Biochemist: A tyrosine juts from the middle of the long helix of our target, a BhlA-like holin from Listeria, among a run of isoleucines and leucines. The target sequence is MIDFLNSIPPAVLVAIIGAMGTYIATRKKSKTDVESIYTKEIQNIIDEYNRQLGDLKEEIAKLKKENAELTSIVQGLKNQEKGGE

The 93-residue minibinder starts as SDDDGESDDDKIEKLLKLIKENGLPEEFIEVLKIAREAMLEYLEVADPKSYDPVIKIMSELDEAIDDGDLKEAIKKLRELKAVVAESIERKKN

Predicted structure:
Amino acid sequence: MIDFLNSIPPAVLVAIIGAMGTYIATRKKSKTDVESIYTKEIQNIIDEYNRQLGDLKEEIAKLKKENAELTSIVQGLKNQEKGGE
Amino acid sequence: SDDDGESDDDKIEKLLKLIKENGLPEEFIEVLKIAREAMLEYLEVADPKSYDPVIKIMSELDEAIDDGDLKEAIKKLRELKAVVAESIERKKN
Repeated sequence: MIDFLNSIPPAVLVAIIGAMGTYIATRKKSKTDVESIYTKEIQNIIDEYNRQLGDLKEEIAKLKKENAELTSIVQGLKNQEKGGE
Repeated sequence: SDDDGESDDDKIEKLLKLIKENGLPEEFIEVLKIAREAMLEYLEVADPKSYDPVIKIMSELDEAIDDGDLKEAIKKLRELKAVVAESIERKKN
């Protein structure tokens, strides 16, 4: 539990805590109104997480390509040592 | 069927599952950045004894990232840094 919490962006964690606090504070008003608000806040968090995940996956793809280029340079150096294959 | 399982606890569980299934993207990004720096450092000395180990470790690191296996990715990153450090030490002589 602690390990996965460390991997979650701070903004997402704050939003989750805020949603829980809002749920508790509004329980006394109306069950239907409280559930509607809480459900929408959770869906918003999921939607924002999915958007951020897409951005992070794109950055991973870019870094993987950069590292593959560096590895290719090493492969080229190896080929030059063995006669330019 | 579907509708009765949608309590607040169920929605939080779905969010946690989504995070778990998609891995730890920020941690993989950091691993990749450190690997990039290690490769740049290695290329300054480009010790031929380390060509094959470096190529193999980088392939294994890429596979670990594709598999979503952070423990394996960190293990390979540590192996890379050890090979690079050894390569730099050999160049000093």

Structural biologist: That is the target's Tyr49. The binder lays its first helix along that greasy stripe, while its second covers the stretch from Lys64 to Glu81. Nothing here is measured: structures and effects on binding alike are computed.

Biochemist: Every mutation goes into the binder, on the best design so far, the incumbent. Would glycine 23 to tyrosine with leucine 32 to aspartate give me a better binder?

Structural biologist: No, a far worse one is predicted, with no reliable pose. Gly23 only grazes the target's Tyr49, but Leu32 nestles against its Ile60, Leu63 and Lys64. Burying a carboxylate there is probably costly, though the new tyrosine may share the blame.

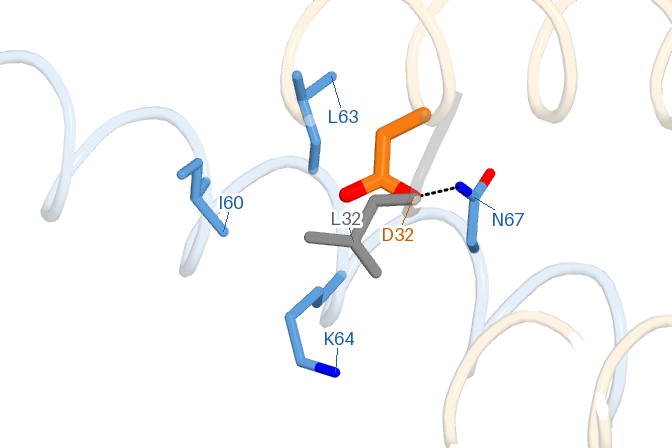
Leucine 32 to aspartate near target Ile60, Leu63, Lys64 and Asn67, with the old side chain gray, the new orange and target residues blue. Only one of the repeated predictions is pictured each time, with dashes for its possible hydrogen bonds; the description keeps to bonds found in a majority of the models.

Biochemist: If I introduce aspartate 8 to tyrosine and isoleucine 55 to threonine, does binding go down?

Structural biologist: Yes, predicted binding drops steeply, and the pose becomes uncertain. Asp8 rests on the target's Tyr38, and Ile55 on its Thr71, Val74 and Gln75. Smaller, polar threonine may cover that patch poorly, or the added ring may crowd Tyr38.

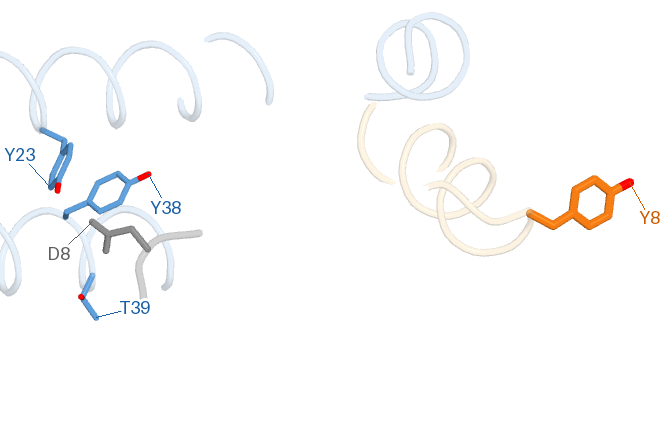
Aspartate 8 to tyrosine, overlaid on the earlier pose, near target Tyr23, Tyr38 and Thr39.

Biochemist: Does isoleucine 29 to valine with leucine 32 to phenylalanine give better affinity?

Structural biologist: No, much poorer predicted affinity, without a dependable pose. Ile29 meets the target's Leu56, Glu59, Ile60 and Leu63, sharing the last two with Leu32. Both replacements are hydrophobic, so shape seems to matter here too.

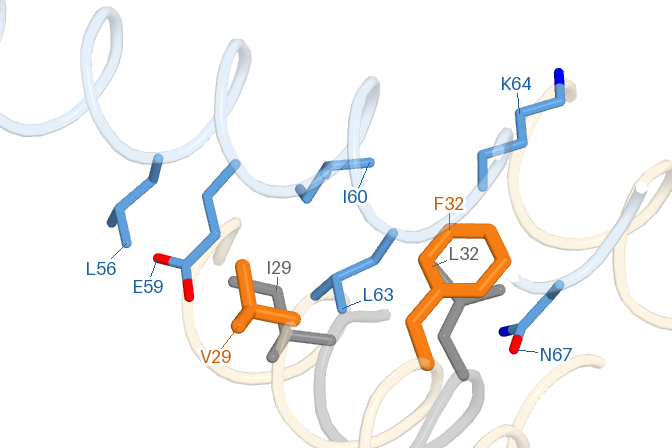
Isoleucine 29 to valine and leucine 32 to phenylalanine, near target Leu56, Ile60 and Leu63.

Biochemist: What would you expect from proline 25 to glutamate with aspartate 52 to leucine?

Structural biologist: Probably much weaker binding; the model finds no convincing placement. Pro25 lies on the target's Leu53 and Leu56, and Asp52 forms a salt bridge with its Lys78. Adding charge beside leucines and removing it beside a lysine could each hurt.

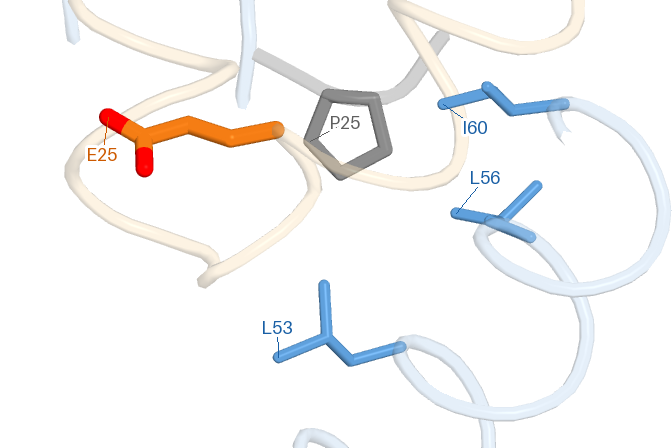
Proline 25 to glutamate, overlaid on the earlier pose, near target Leu53, Leu56 and Ile60.

Biochemist: How does asparagine 22 to isoleucine change affinity?

Structural biologist: It raises predicted affinity, making a new incumbent. Asn22 touches the target's Leu53 and hydrogen-bonds to its Lys57; isoleucine instead packs against Tyr49, Gln52 and Leu56. The binder's Leu15 and Leu18 also gain the target's Ile45 and Ile46, respectively. Extending the hydrophobic seam apparently outweighs losing that bond and a backbone one between binder Arg36 and target Asn67.

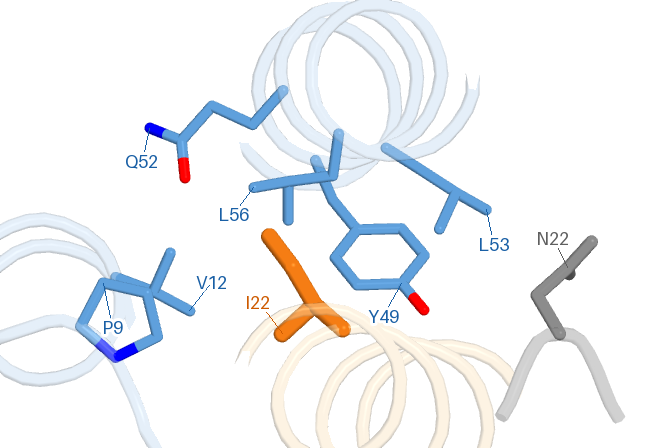
Asparagine 22 to isoleucine, the old binder overlaid on the new pose, near target Tyr49, Gln52, Leu53 and Leu56.

Biochemist: Would ordering aspartate 52 to glutamate get me a better binder?

Structural biologist: No, an equivalent one is predicted, so the incumbent stays. Both acids form the salt bridge to the target's Lys78, whose flexible side chain presumably accommodates the extra methylene.

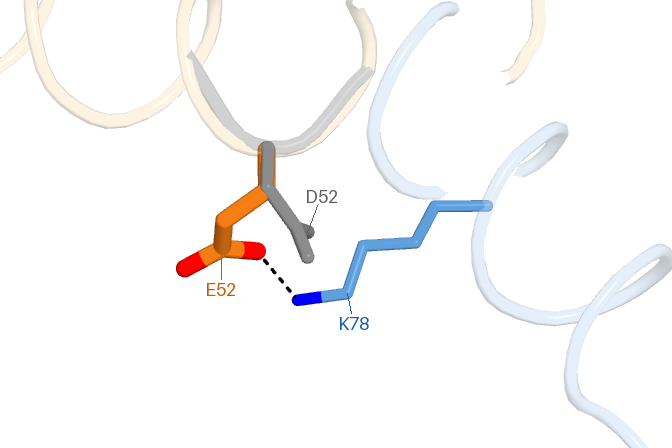
Aspartate 52 to glutamate, the old binder overlaid on the new pose, beside target Lys78.

Biochemist: With glutamate 37 to lysine and tyrosine 51 to phenylalanine, does binding go down?

Structural biologist: Yes, it drops in the prediction. Position 37 has no stable target contact either way, and Phe51 keeps the tyrosine's partners, the target's Val74, Leu77 and Lys78. The contacts don't tell us whether the missing hydroxyl or the reversed charge is responsible.

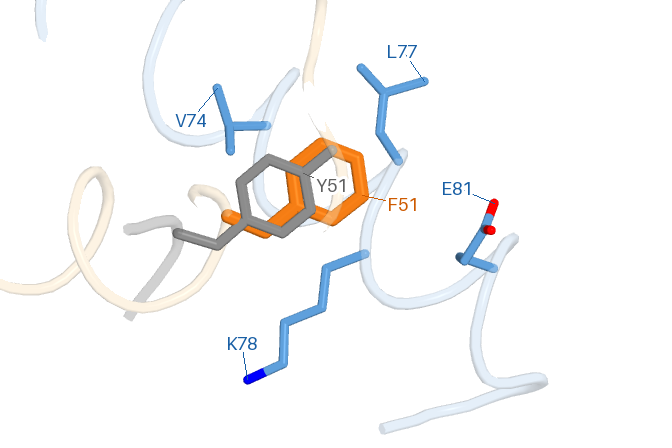
Tyrosine 51 to phenylalanine, near target Val74, Leu77, Lys78 and Glu81.

Biochemist: Does aspartate 62 to glutamate improve on the incumbent's affinity?

Structural biologist: No, computed affinity is about equal. Glutamate still touches the target's Lys64 but loses the salt bridge, while the binder's Arg36 regains its backbone bond to target Asn67. That bridge seems dispensable, perhaps because the binder's Asp66 also pairs with Lys64.

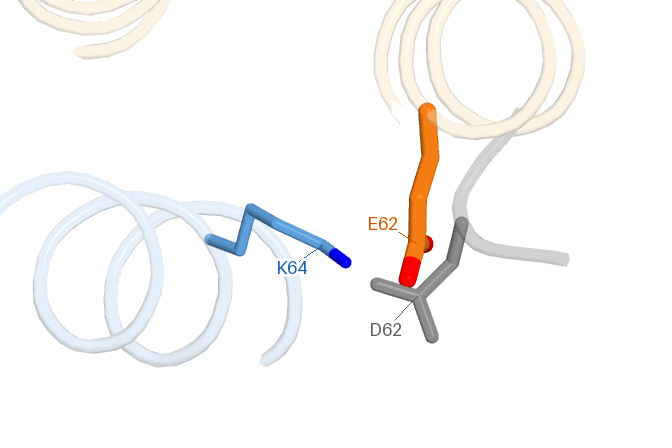
Aspartate 62 to glutamate, beside target Lys64.

Biochemist: What should isoleucine 12 to methionine, together with aspartate 62 to glutamate, do to binding?

Structural biologist: Probably nothing. Position 12 trades the target's Tyr38 for its Met20, one nonpolar contact for another, and Glu62 again touches Lys64 without a bridge. Neither is kept.

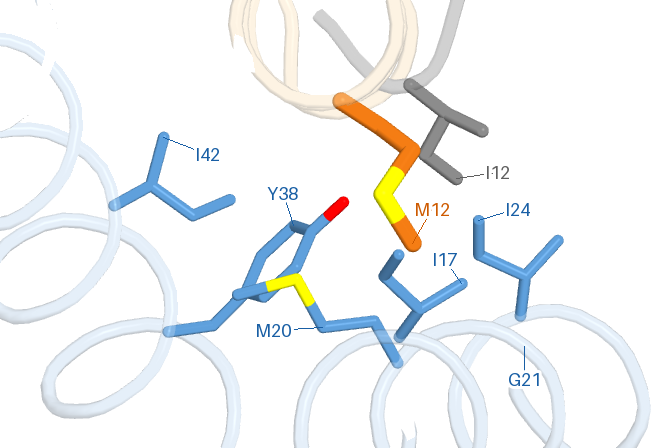
Isoleucine 12 to methionine, near target Ile17, Met20, Tyr38 and Ile42.

Biochemist: How does isoleucine 22 to valine with isoleucine 55 to leucine change affinity?

Structural biologist: It probably leaves it unchanged, so the incumbent stands. Val22 keeps the target's Tyr49 and Leu56, exchanging Gln52 for Leu53. Leu55 holds Val74 and Gln75 but lets go of Thr71. Both sites seem to accept a similar aliphatic side chain, unless the effects cancel.

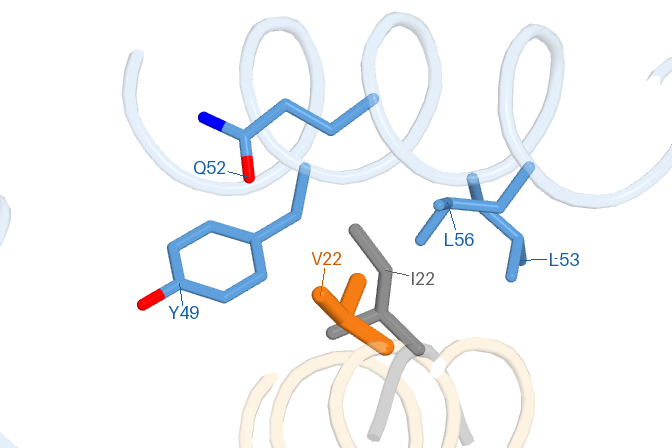
Isoleucine 22 to valine, the old binder overlaid on the new pose, near target Tyr49, Gln52, Leu53 and Leu56.

Biochemist: Would glutamate 21 to aspartate with arginine 36 to serine make a better binder?

Structural biologist: No, a far worse one is predicted, with no trustworthy pose. Glu21 hardly reaches the target's Leu53, whereas Arg36 makes a salt bridge with its Glu66. Serine has neither the charge nor the reach, making it the likelier cause, though this round can't isolate it.

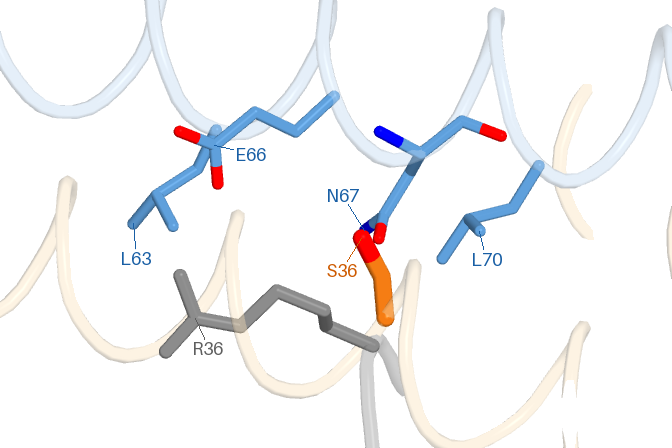
Arginine 36 to serine, overlaid on the earlier pose, near target Leu63, Glu66, Asn67 and Leu70.

Biochemist: If I introduce leucine 15 to methionine and aspartate 62 to tryptophan, does binding go down?

Structural biologist: Yes, modelled binding falls sharply. Position 15 switches from the target's Ile45 to its Ile16, away from the long stripe. Trp62 gives up the Lys64 salt bridge and lies against Lys64, Asn67 and Ala68. Glutamate loses that bridge harmlessly, so I suspect the indole's bulk, the missing charge or the methionine.

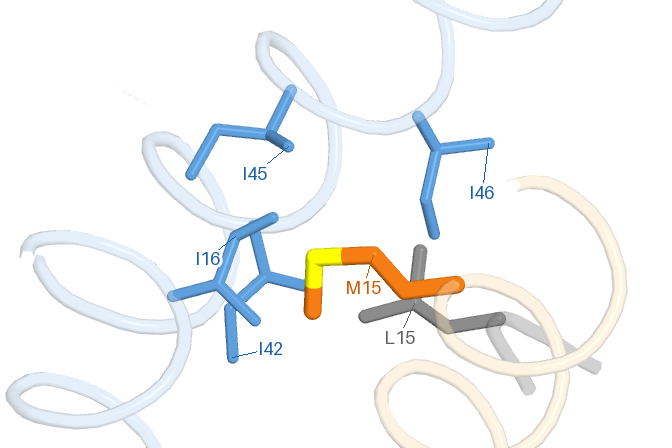
Leucine 15 to methionine, near target Ile16, Ile42, Ile45 and Ile46.

Biochemist: Does isoleucine 29 to glycine with aspartate 62 to tryptophan give better affinity?

Structural biologist: No, far poorer predicted affinity, and no settled pose. Glycine removes the side chain lying between the target's Leu56, Glu59, Ile60 and Leu63, and tends to loosen helices. But Trp62 figures in both this round's loss and the previous one, so glycine can't take sole blame.

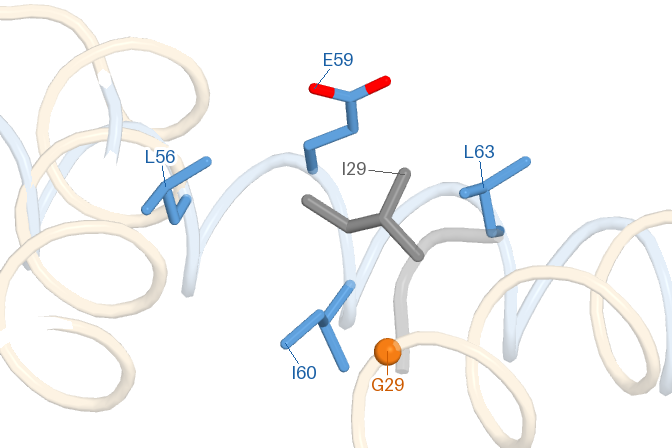
Isoleucine 29 to glycine, overlaid on the earlier pose, near target Leu56, Glu59, Ile60 and Leu63.

Biochemist: What do you expect from aspartate 8 to proline with isoleucine 55 to leucine?

Structural biologist: Probably stronger binding, and both join the incumbent. Pro8 loses the aspartate's backbone hydrogen bond to the target's Tyr38 but packs against Tyr38 and Glu35. Leu55 again meets Val74 and Gln75, and the binder's Tyr51 gains target Glu81. Leu55 brings no gain alongside Val22, which hints at the proline, a residue often comfortable at a helix's start, but neither is tried alone.

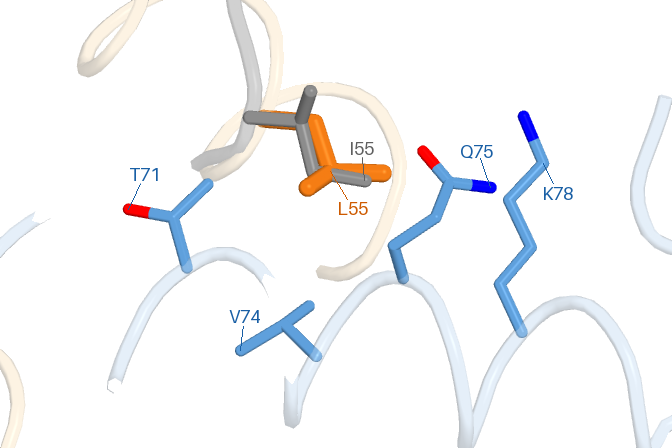
Isoleucine 55 to leucine, the old binder overlaid on the new pose, near target Thr71, Val74, Gln75 and Lys78.

Biochemist: How does proline 25 to alanine with phenylalanine 28 to lysine change affinity?

Structural biologist: It probably raises it, and both are carried forward. Ala25 keeps the target's Leu56 and releases Leu53, which the binder's Glu21 picks up. Lys28 leans on Ile60 as the phenylalanine does, presumably through its methylenes. Removing a mid-helix proline may let the helix sit better, though the lysine could contribute too.

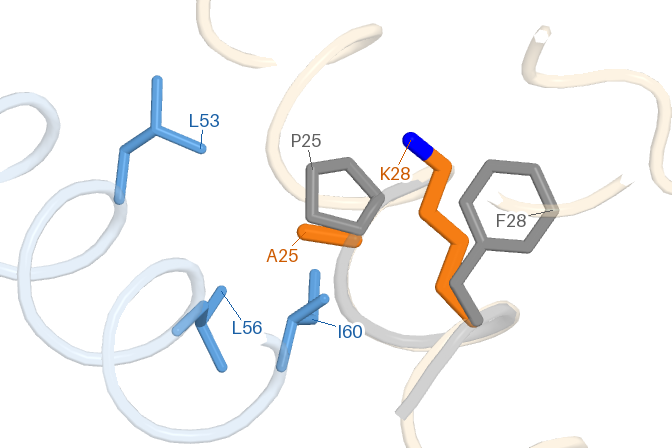
Proline 25 to alanine and phenylalanine 28 to lysine, the old binder overlaid on the new pose, near target Leu53, Leu56 and Ile60.

Biochemist: Would aspartate 3 to glutamate with lysine 11 to glutamate give me a better binder?

Structural biologist: No, an equivalent one is predicted, and neither is kept. Position 3 sits in a loop without lasting target contact. Glu11 loses the lysine's contact with the target's Thr39 and hydrogen bond to Gln43, yet still lies on Ile42 and Ile46, suggesting the carbon stem matters more than the charge.

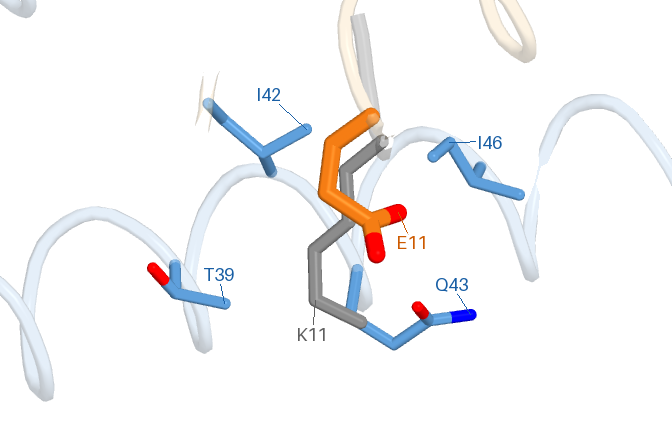
Lysine 11 to glutamate, near target Thr39, Ile42, Gln43 and Ile46.

Biochemist: With isoleucine 22 to methionine and tyrosine 51 to tryptophan, does binding go down?

Structural biologist: No, it holds steady in the prediction, and the incumbent remains. Met22 keeps the target's Tyr49, Gln52, Leu53 and Leu56; Trp51 keeps its Val74, Leu77, Lys78 and Glu81. The larger ring finds no new partner, and nearby binder Leu43, Pro48 and Leu55 lose some packing.

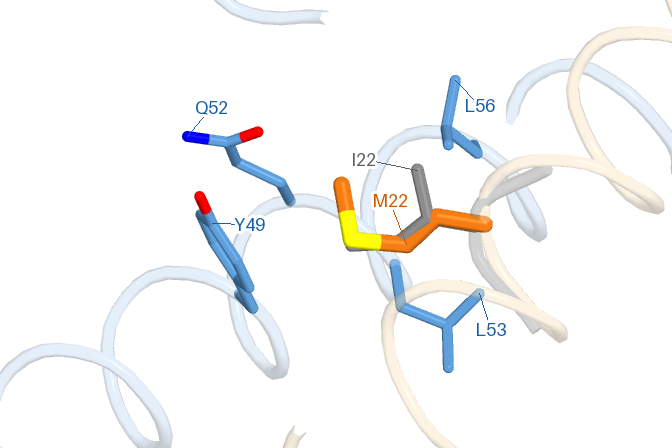
Isoleucine 22 to methionine, near target Tyr49, Gln52, Leu53 and Leu56.

Biochemist: Which design comes out best overall?

Structural biologist: The one carrying Pro8, Ile22, Ala25, Lys28 and Leu55, predicted to bind far better than the start, with a confidently modelled interface. Its sequence is SDDDGESPDDKIEKLLKLIKEIGLAEEKIEVLKIAREAMLEYLEVADPKSYDPVLKIMSELDEAIDDGDLKEAIKKLRELKAVVAESIERKKN

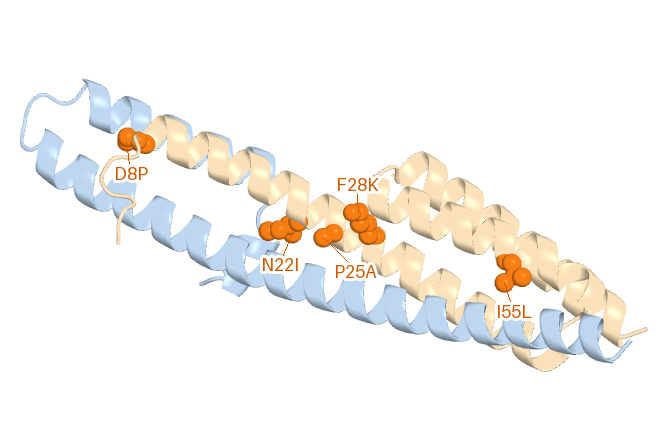
The final complex, target pale blue and binder pale orange, with side chains that differ from the start as orange spheres.

Biochemist: So what does this target want from a binder?

Structural biologist: The predictions favor a continuous hydrophobic seam. The clearest gain is isoleucine at binder position 22, against the target's Tyr49 and Leu56; valine and methionine appear tolerated. Keep Leu15 by the target's Ile45 and Ile46, and Ile29 and Leu32 against its Ile60 and Leu63. Further along, they favor leucine or isoleucine at 55 and tyrosine or tryptophan at 51, over the target's Val74. At the edges, keep Arg36 opposite target Glu66 and acids at 52 and 62, opposite Lys78 and Lys64. Pro8 helps in combination with Leu55, as does Ala25 with Lys28.

With the caution that every loss comes from paired mutations, the predictions argue against acids at 25 or 32, shrinking 29 or 36, aromatic bulk at 8, 32 or 62, and a small polar residue at 55.